# Refining a minibinder against a DUF503 protein

The starting design was a 63-residue minibinder that laid two helices across the strands of its target, a DUF503 domain-containing protein from Planctomycetota.

Target sequence: MVIGVLQVELVVDGSTSLKDKRRVVKSLKDRLHREHQVSVAEVGMQDSMTTAVLGIVMAASDVKYAQGAMDKLVDKIMAGRGYYVQDHNLELLTGQ

Starting design: QSFQEAIREMVEDQLARVGITDPAVIDDIVERYAEVFKPFMRRRRRRRRRRRRGRRRRRRRRR

This is the structural model for those sequences.
């Protein structure tokens, strides 16, 4: 069993309120959850009007599948509109 | 919702999909997640704060 973990720092340009940021973040979370069988949550910067940190977790049975699926997630996030990715970190947590 | 709580909920949700509910397994993965991202969060936070403060102070002191 492999656990893919991805953390992404997003900057929502043009945001003037927490509601503006949360709308963009929610839209992204919904797309990722719908398309990739992952769990997504905000894990930091919740009080920032412009910056959000998302955590994404995927359980998989195979390392190659997990790596490929997580790479596609990163590509999807990097291609999104309404924000830019300031940084991200992807790791695979293997058994033992 | 705290950082730890958010991570745990995601891990619980994903492990349930593969039939794992053992709290010891969940706890271990949550701890390993936190270990992975500790340096990332510390490094990013420090770098941003120093740049903004240094810029403001230098302009004042120069003239």
């Amino acid at each position: 069993m492999v656990i893919g973990v991805l953390q992404v720092e997003l900057v929502v340009d043009g945001s003037t309120s927490l509601k503006d940021k949360r709308r963009v973040v929610k839209s992204l979370k919904d797309r990722l959850h719908r398309e990739h069988q992952v769990s997504v949550a905000e894990v930091g910067m919740q009080d920032s009007m412009t910056t959000a940190v998302l955590g994404i977790v995927m359980a998989a049975s195979d390392v190659k599948y997990a790596q490929g699926a997580m790479d596609k997630l990163v590509d999807k996030i990097m291609a999104g509109r309404g924000y830019y990715v300031q940084d991200h970190n992807l790791e695979l947590l293997t058994g033992q | 919702q705290s950082f730890q709580e958010a991570i745990r909920e995601m891990v619980e949700d994903q492990l349930a999909r593969v039939g794992i509910t053992d709290p010891a397994v969940i706890d271990d993965i949550v701890e390993r997640y936190a270990e992975v991202f500790k340096p990332f969060m510390r490094r990013r936070r420090r770098r941003r704060r120093r740049r903004r403060r240094g810029r403001r102070r230098r302009r004042r002191r120069r003239r």

The binder's first helix lay along target Q37 to V43 and over target V57, while its second crossed target I3 to E9 and D87 to T94. Residues below belong to the binder unless assigned to the target.

Every structure and effect on binding described here came from computation, not experiment. Each round altered the working design, meaning the best one so far.

## Round 1: Q14E, M41I

Q14 hydrogen-bonded to target S39 and the backbone of target A59; M41 had no stable partner. Predicted affinity was lower, and the changes were dropped. E14 kept similar contacts and I41 reached target V53, but D13 lost its hydrogen bond to target S39. Placing a second acid beside D13 may have been unfavorable.

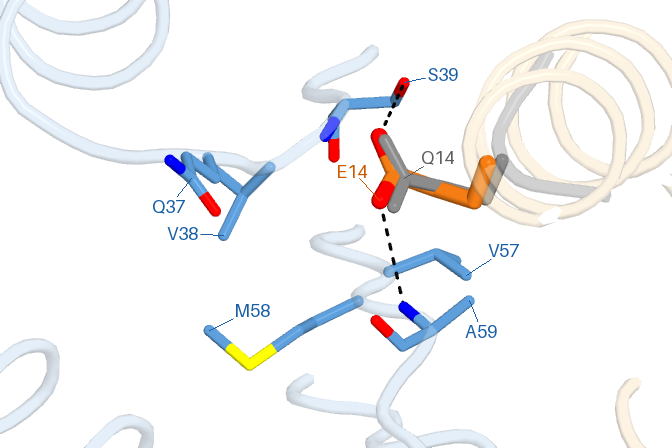
Q14E, with the old side chain gray, the new one orange, and target residues including S39, V57 and A59 blue. Only one of the repeated predictions is pictured each time, with dashes for its possible hydrogen bonds; the text counts only contacts that most of the models share.

## Round 2: L15I, V18F, F40H

L15 rested on target M1, V18 grazed target A59, and F40 covered target D87 to N89. Predicted affinity was essentially unchanged, so nothing was kept. F18 spread over target M1 and A59 to S61, whereas H40 disengaged; gain and loss may have cancelled.

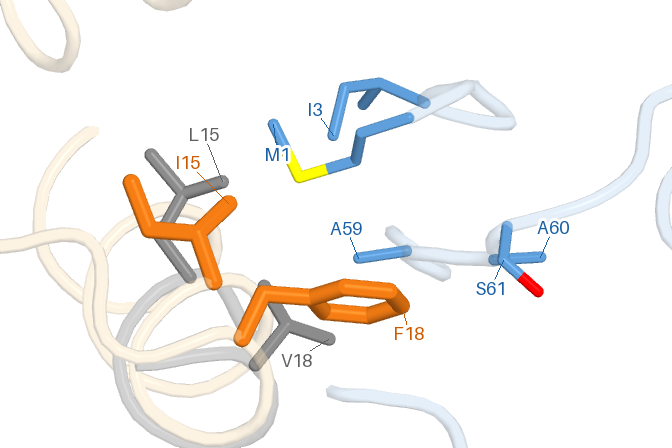
V18F and L15I beside target M1, I3 and A59 to S61.

## Round 3: A6Y, R17W, F40L

A6 skimmed target A41 to V43, R17 hydrogen-bonded to target Q37, and F40 lay on target D87 to N89. With predicted affinity about level, the working design stayed. The binder shifted, Y6 hydrogen-bonded to target Q46, and W17 and L40 remained engaged. Contacts lost at target S39 and M1 perhaps offset the additions.

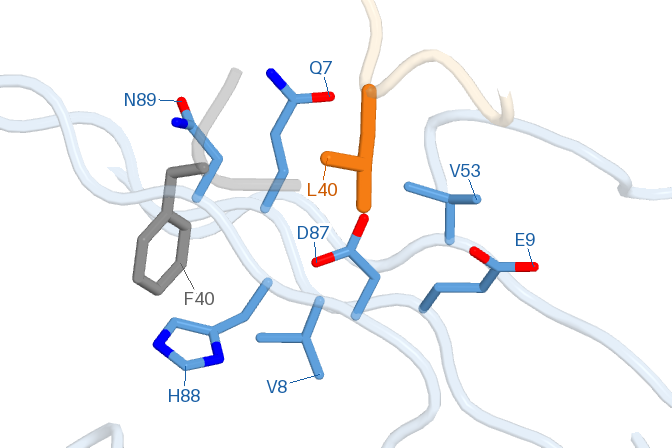
F40L near target Q7, E9, D87 and H88, with the old binder overlaid on the new pose.

## Round 4: Q1L, M10F, Y33L

Q1 brushed target Q46, M10 nestled among target S39 to A41, G55 and V57, and Y33 touched target V5, Q7 and V57. Predicted affinity was far lower, and the variant was discarded. No reliable bound arrangement emerged. A rigid ring may not fit where flexible methionine did, though M10F was never tested alone.

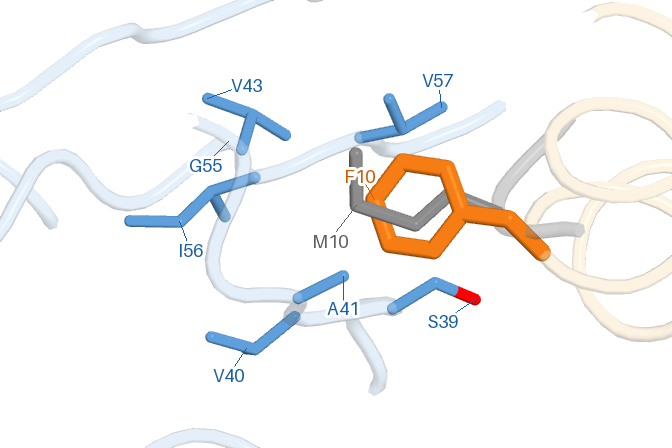
M10F with target S39 to A41, G55 and V57.

## Round 5: A6L, R17L

A6 scarcely reached target V43, and R17 bonded to target Q37. Predicted affinity held about steady, and neither change was adopted. L6 settled against target V43, possibly compensating as L17 lost contact and D13 released target S39.

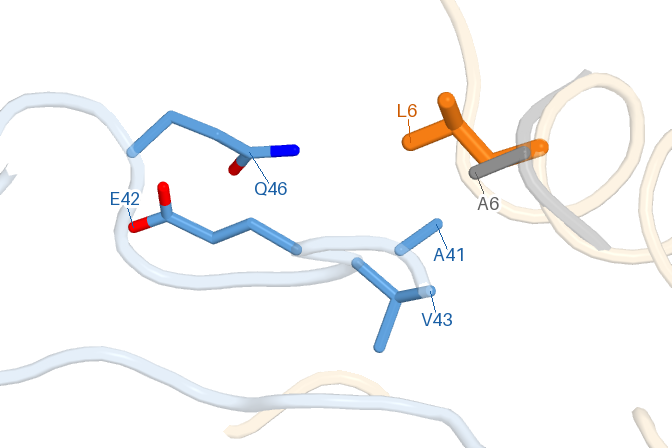
A6L beside target A41 to V43 and Q46.

## Round 6: R32V, M41L

R32 lay against target L93 and hydrogen-bonded to the backbone of target T94; M41 was unengaged. The pair gave lower predicted affinity and was set aside. V32 still met target L93, while L41 only grazed target V53. Valine's side chain cannot hydrogen-bond, which plausibly explained the cost.

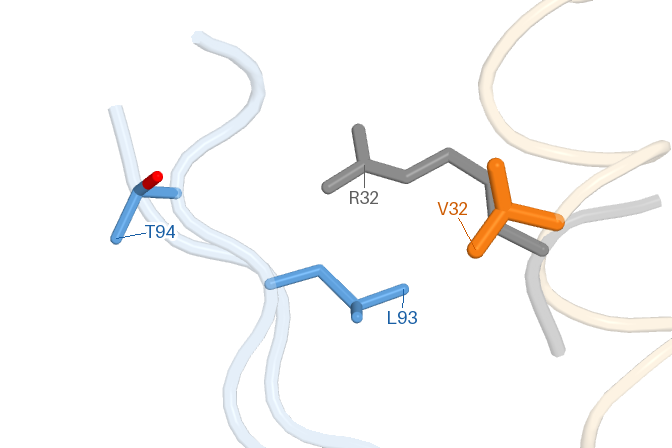
R32V next to target L93 and T94.

## Round 7: V18M, R59I, R62L

V18 made only glancing contact with target A59, and neither arginine had a lasting partner. Predicted affinity was higher, and all three changes entered the working design. M18 stretched across target A59 to S61, and R43 gained a salt bridge to target D87. Since I59 and L62 stayed uninvolved, methionine's longer reach was a likely, though unproven, contributor.

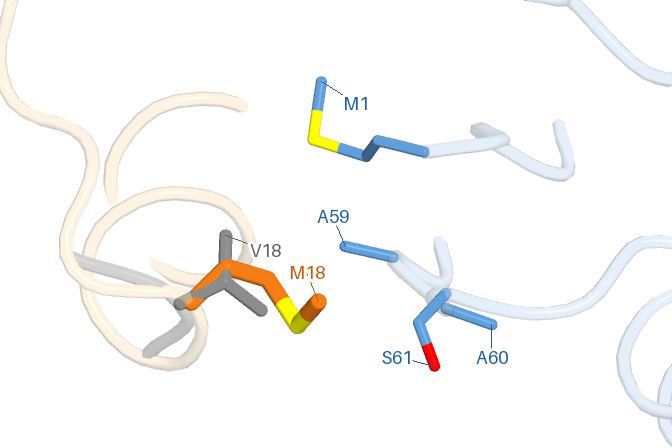
V18M with target M1 and A59 to S61.

## Round 8: D13F, I20V, V36A

D13 hydrogen-bonded to target S39, I20 touched target M1, and V36 met target E91. Predicted affinity came out lower, so the working design stood. All three replacements made only marginal contact, and the binder shifted, loosening its hold on target I3 and L93. Losing a hydrogen bond while shortening two side chains probably thinned the interface.

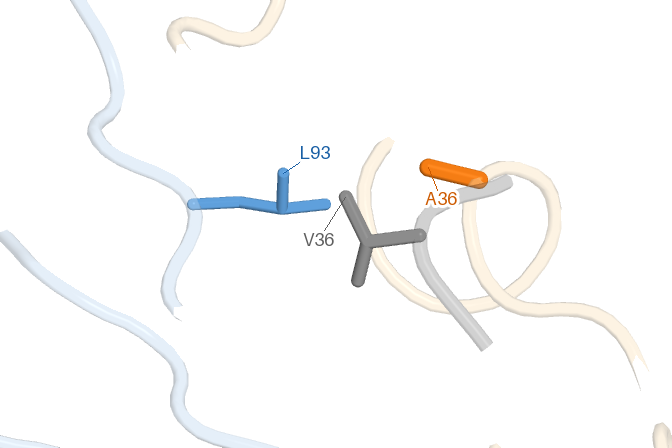
V36A near target L93, with the old binder superimposed on the new pose.

## Round 9: F3I, D13E

F3 leaned on target V43, and D13 bonded to target S39. These changes yielded higher predicted affinity and were carried forward. Both new residues kept the same partners, while Y33 lost its hydrogen bond to target Q7. The contacts did not explain the improvement.

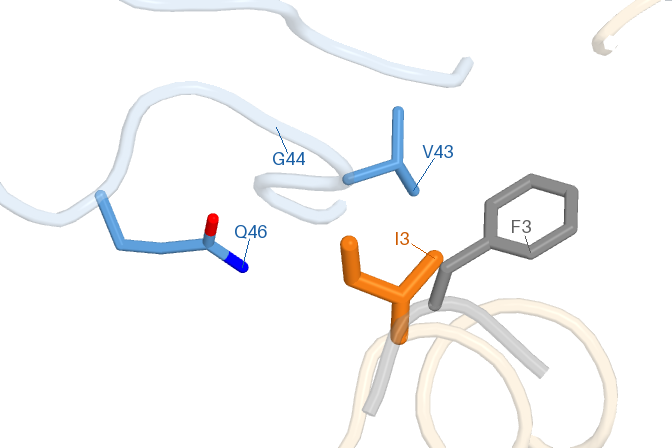
F3I beside target V43, G44 and Q46.

## Round 10: Q4E, R32V, R61E

Of these three, only R32 engaged the target, at L93 and T94. Lower predicted affinity ruled the set out. The binder moved, losing the hydrogen bond to target T94 and R43's salt bridge to target D87. Alongside round 6, this suggested that arginine's long, polar side chain suited position 32.

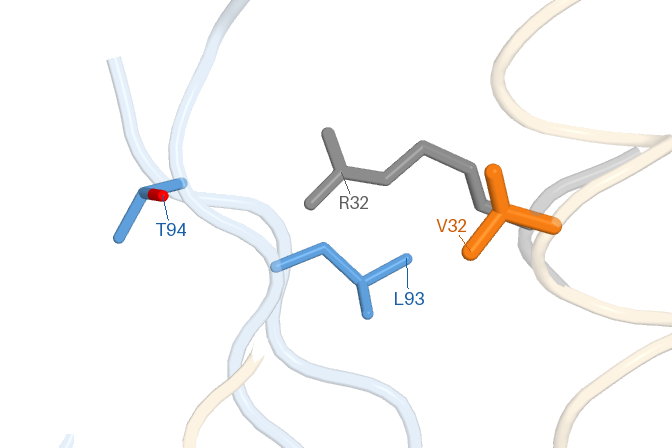
R32V alongside target L93 and T94.

## Round 11: M41V, R43N, R57T

By now M41 touched target V53 and R43 bonded to target D87 and H88; R57 was free. Predicted affinity was much lower, and nothing was retained. V41 and N43 disengaged, as did R32, while T57 met target L90 and L92. New contacts along the binder's tail apparently could not replace those lost.

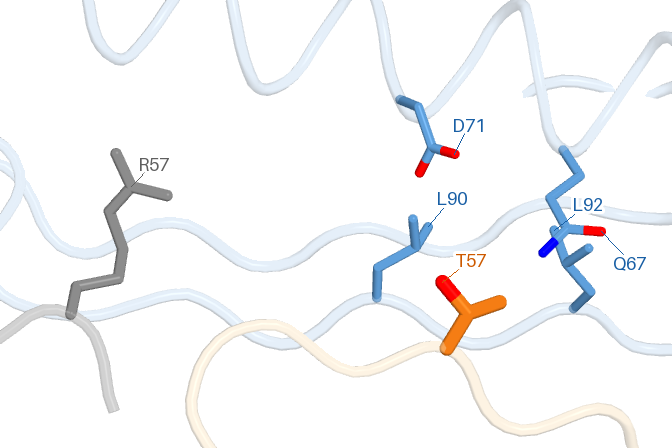
R57T near target L90 and L92, with the old binder laid over the new pose.

## Round 12: V36I, R57T

V36 sat against target E91, and R57 had no regular partner. The variant was passed over because its predicted affinity was lower. I36 added target L93 and T57 reached target L92, but the pose changed and R32's bond to target T94 broke. The extra contacts may have displaced more useful ones.

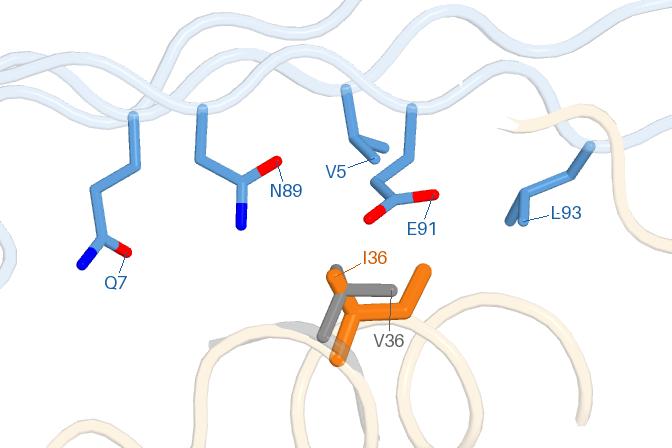
V36I among target V5, E91 and L93.

## Round 13: R17L, R61E

R17 hydrogen-bonded to the backbone of target Q37, while R61 made no persistent contact. Predicted affinity was lower, so both arginines stayed. Neither replacement engaged the target, and R47 lost a salt bridge to target E9. Because R17L was tolerated in round 5, R61E may have contributed, although the surrounding sequence differed.

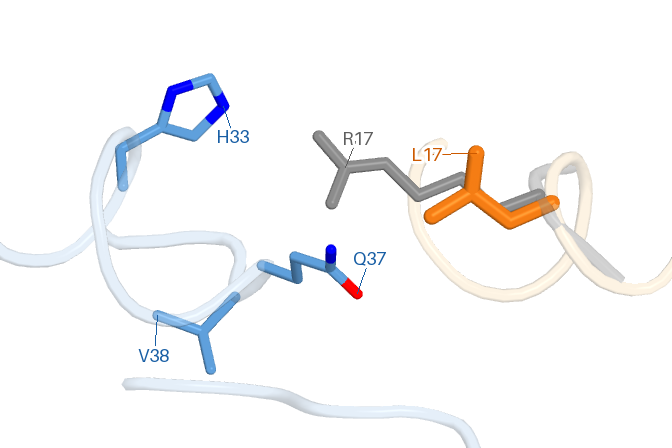
R17L near target H33, Q37 and V38.

## Round 14: R17E, F40Q, R47H

R17 bonded to target Q37, F40 covered target Q7 and D87 to N89, and R47 paired with target E9 and D87. The result was lower predicted affinity, leaving the working design intact. The binder shifted, and all three positions lost contact. Removing an aromatic surface and positive charge near the target's acids probably hurt.

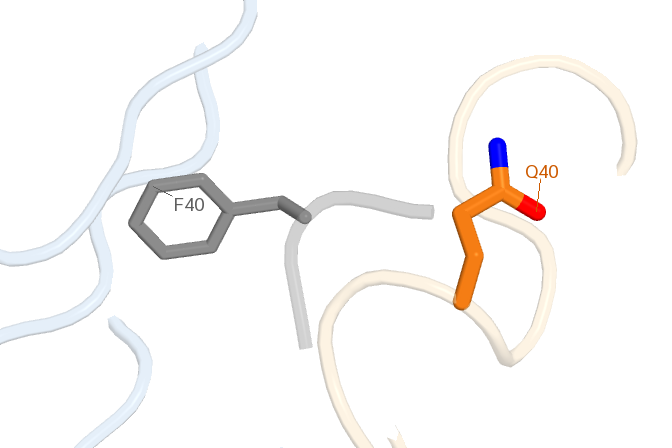
F40Q with the old binder overlaid on the new pose and no target residue near enough to draw.

## Round 15: Q14T, L15P, I29E

Q14 bridged target S39 and A59, L15 touched target M1, and I29 rested on target I3. Predicted affinity was far lower, and the changes were rejected. The binder could not be placed with confidence. Any of the three could have been responsible: threonine has less reach, proline disrupts helices, and glutamate suits a hydrophobic partner poorly.

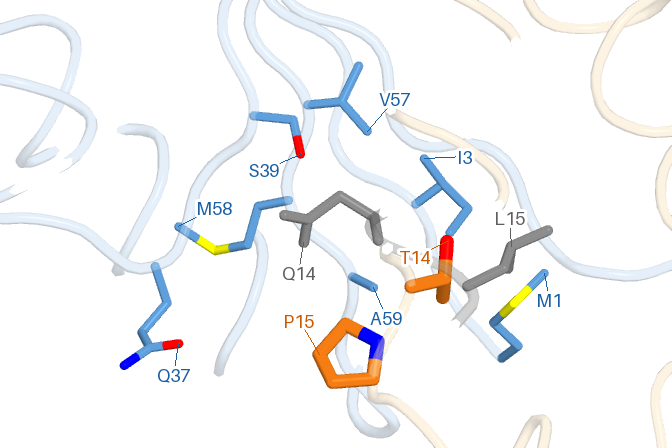
Q14T and L15P with target M1, S39, V57 and A59.

## Round 16: I29V, Y33V, P39D

I29 contacted target I3, Y33 lay on target V5 and V57, and P39 had no consistent partner. Higher predicted affinity made this the working design. V29 kept target I3, and V36 and F37 joined V33 around target V5, although R43 lost its bonds. Smaller side chains may have let the helix settle, and removing proline may have steadied it.

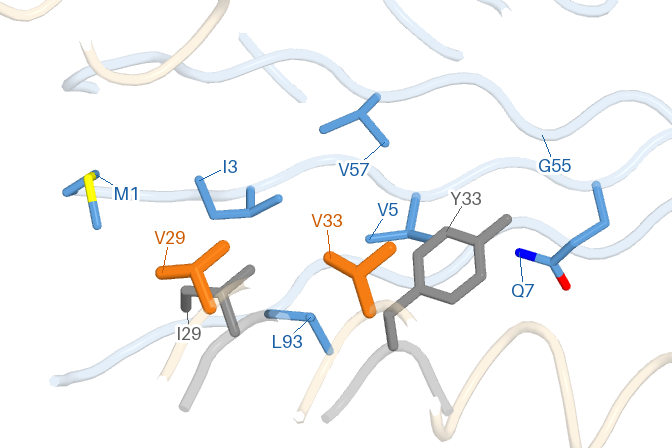
Y33V and I29V beside target I3, V5 and V57.

## Round 17: V33T, R43F, R44K

V33 touched target V5, R43 brushed target N89, and R44 lay against target E9 and M45, forming a salt bridge with the former. Predicted affinity was lower, and the set was dropped. In a shifted pose, T33 still met target V5, F43 had no partner, and K44 kept only the salt bridge. Reduced packing and a hydroxyl beside a hydrophobic residue were plausible costs.

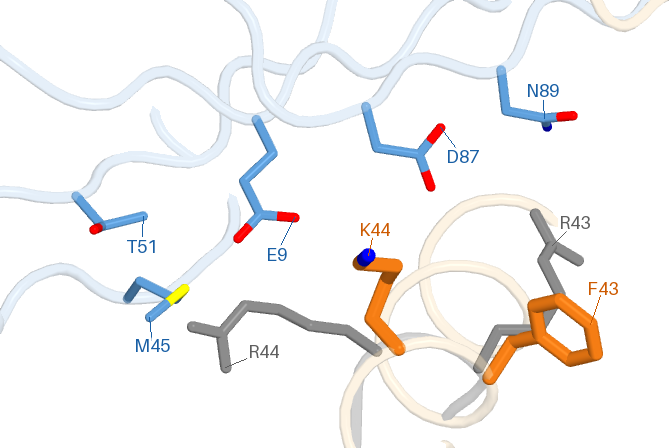
R44K and R43F near target E9, M45 and N89.

## What the predictions favored

The best design came from round 16, with far higher predicted affinity than the start and a confidently modelled interface. It carried F3I, D13E, V18M, I29V, Y33V, P39D, R59I and R62L.

Final design: QSIQEAIREMVEEQLARMGITDPAVIDDVVERVAEVFKDFMRRRRRRRRRRRRGRRRRIRRLR

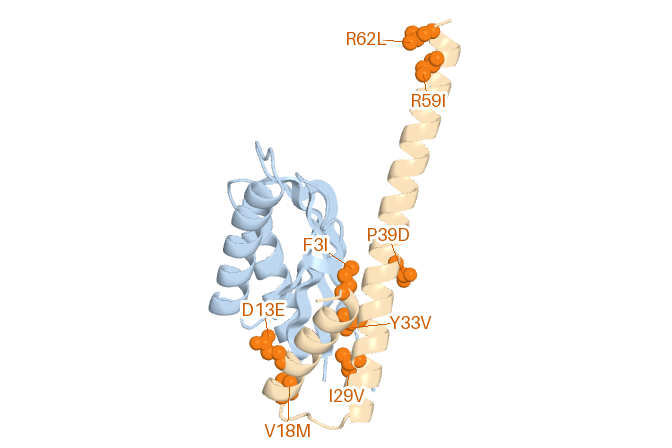
The final complex, with the target pale blue, the binder pale orange and the changed side chains as orange spheres.

The predictions favored a hydrophobic face fitted to the target's strands. Binder I3 met target V43, flexible M10 lay over target G55 and V57, and M18 reached target A59 to S61. Compact valines at 29, 33 and 36 covered target I3 and V5, while F37, F40 and M41 extended the packing across target Q7 and V53.

Around that face, they favored long polar side chains: E13 and Q14 bonding to target S39, R32 reaching the backbone of target T94, and positive R44 and R47 facing the acidic patch of target E9 and D87.

Because changes came in groups, the cautions remained inferences. The predictions argued against a bulky ring at 10, proline within the first helix, an acid facing target I3, and shortening the side chains at 32, 41 and 43.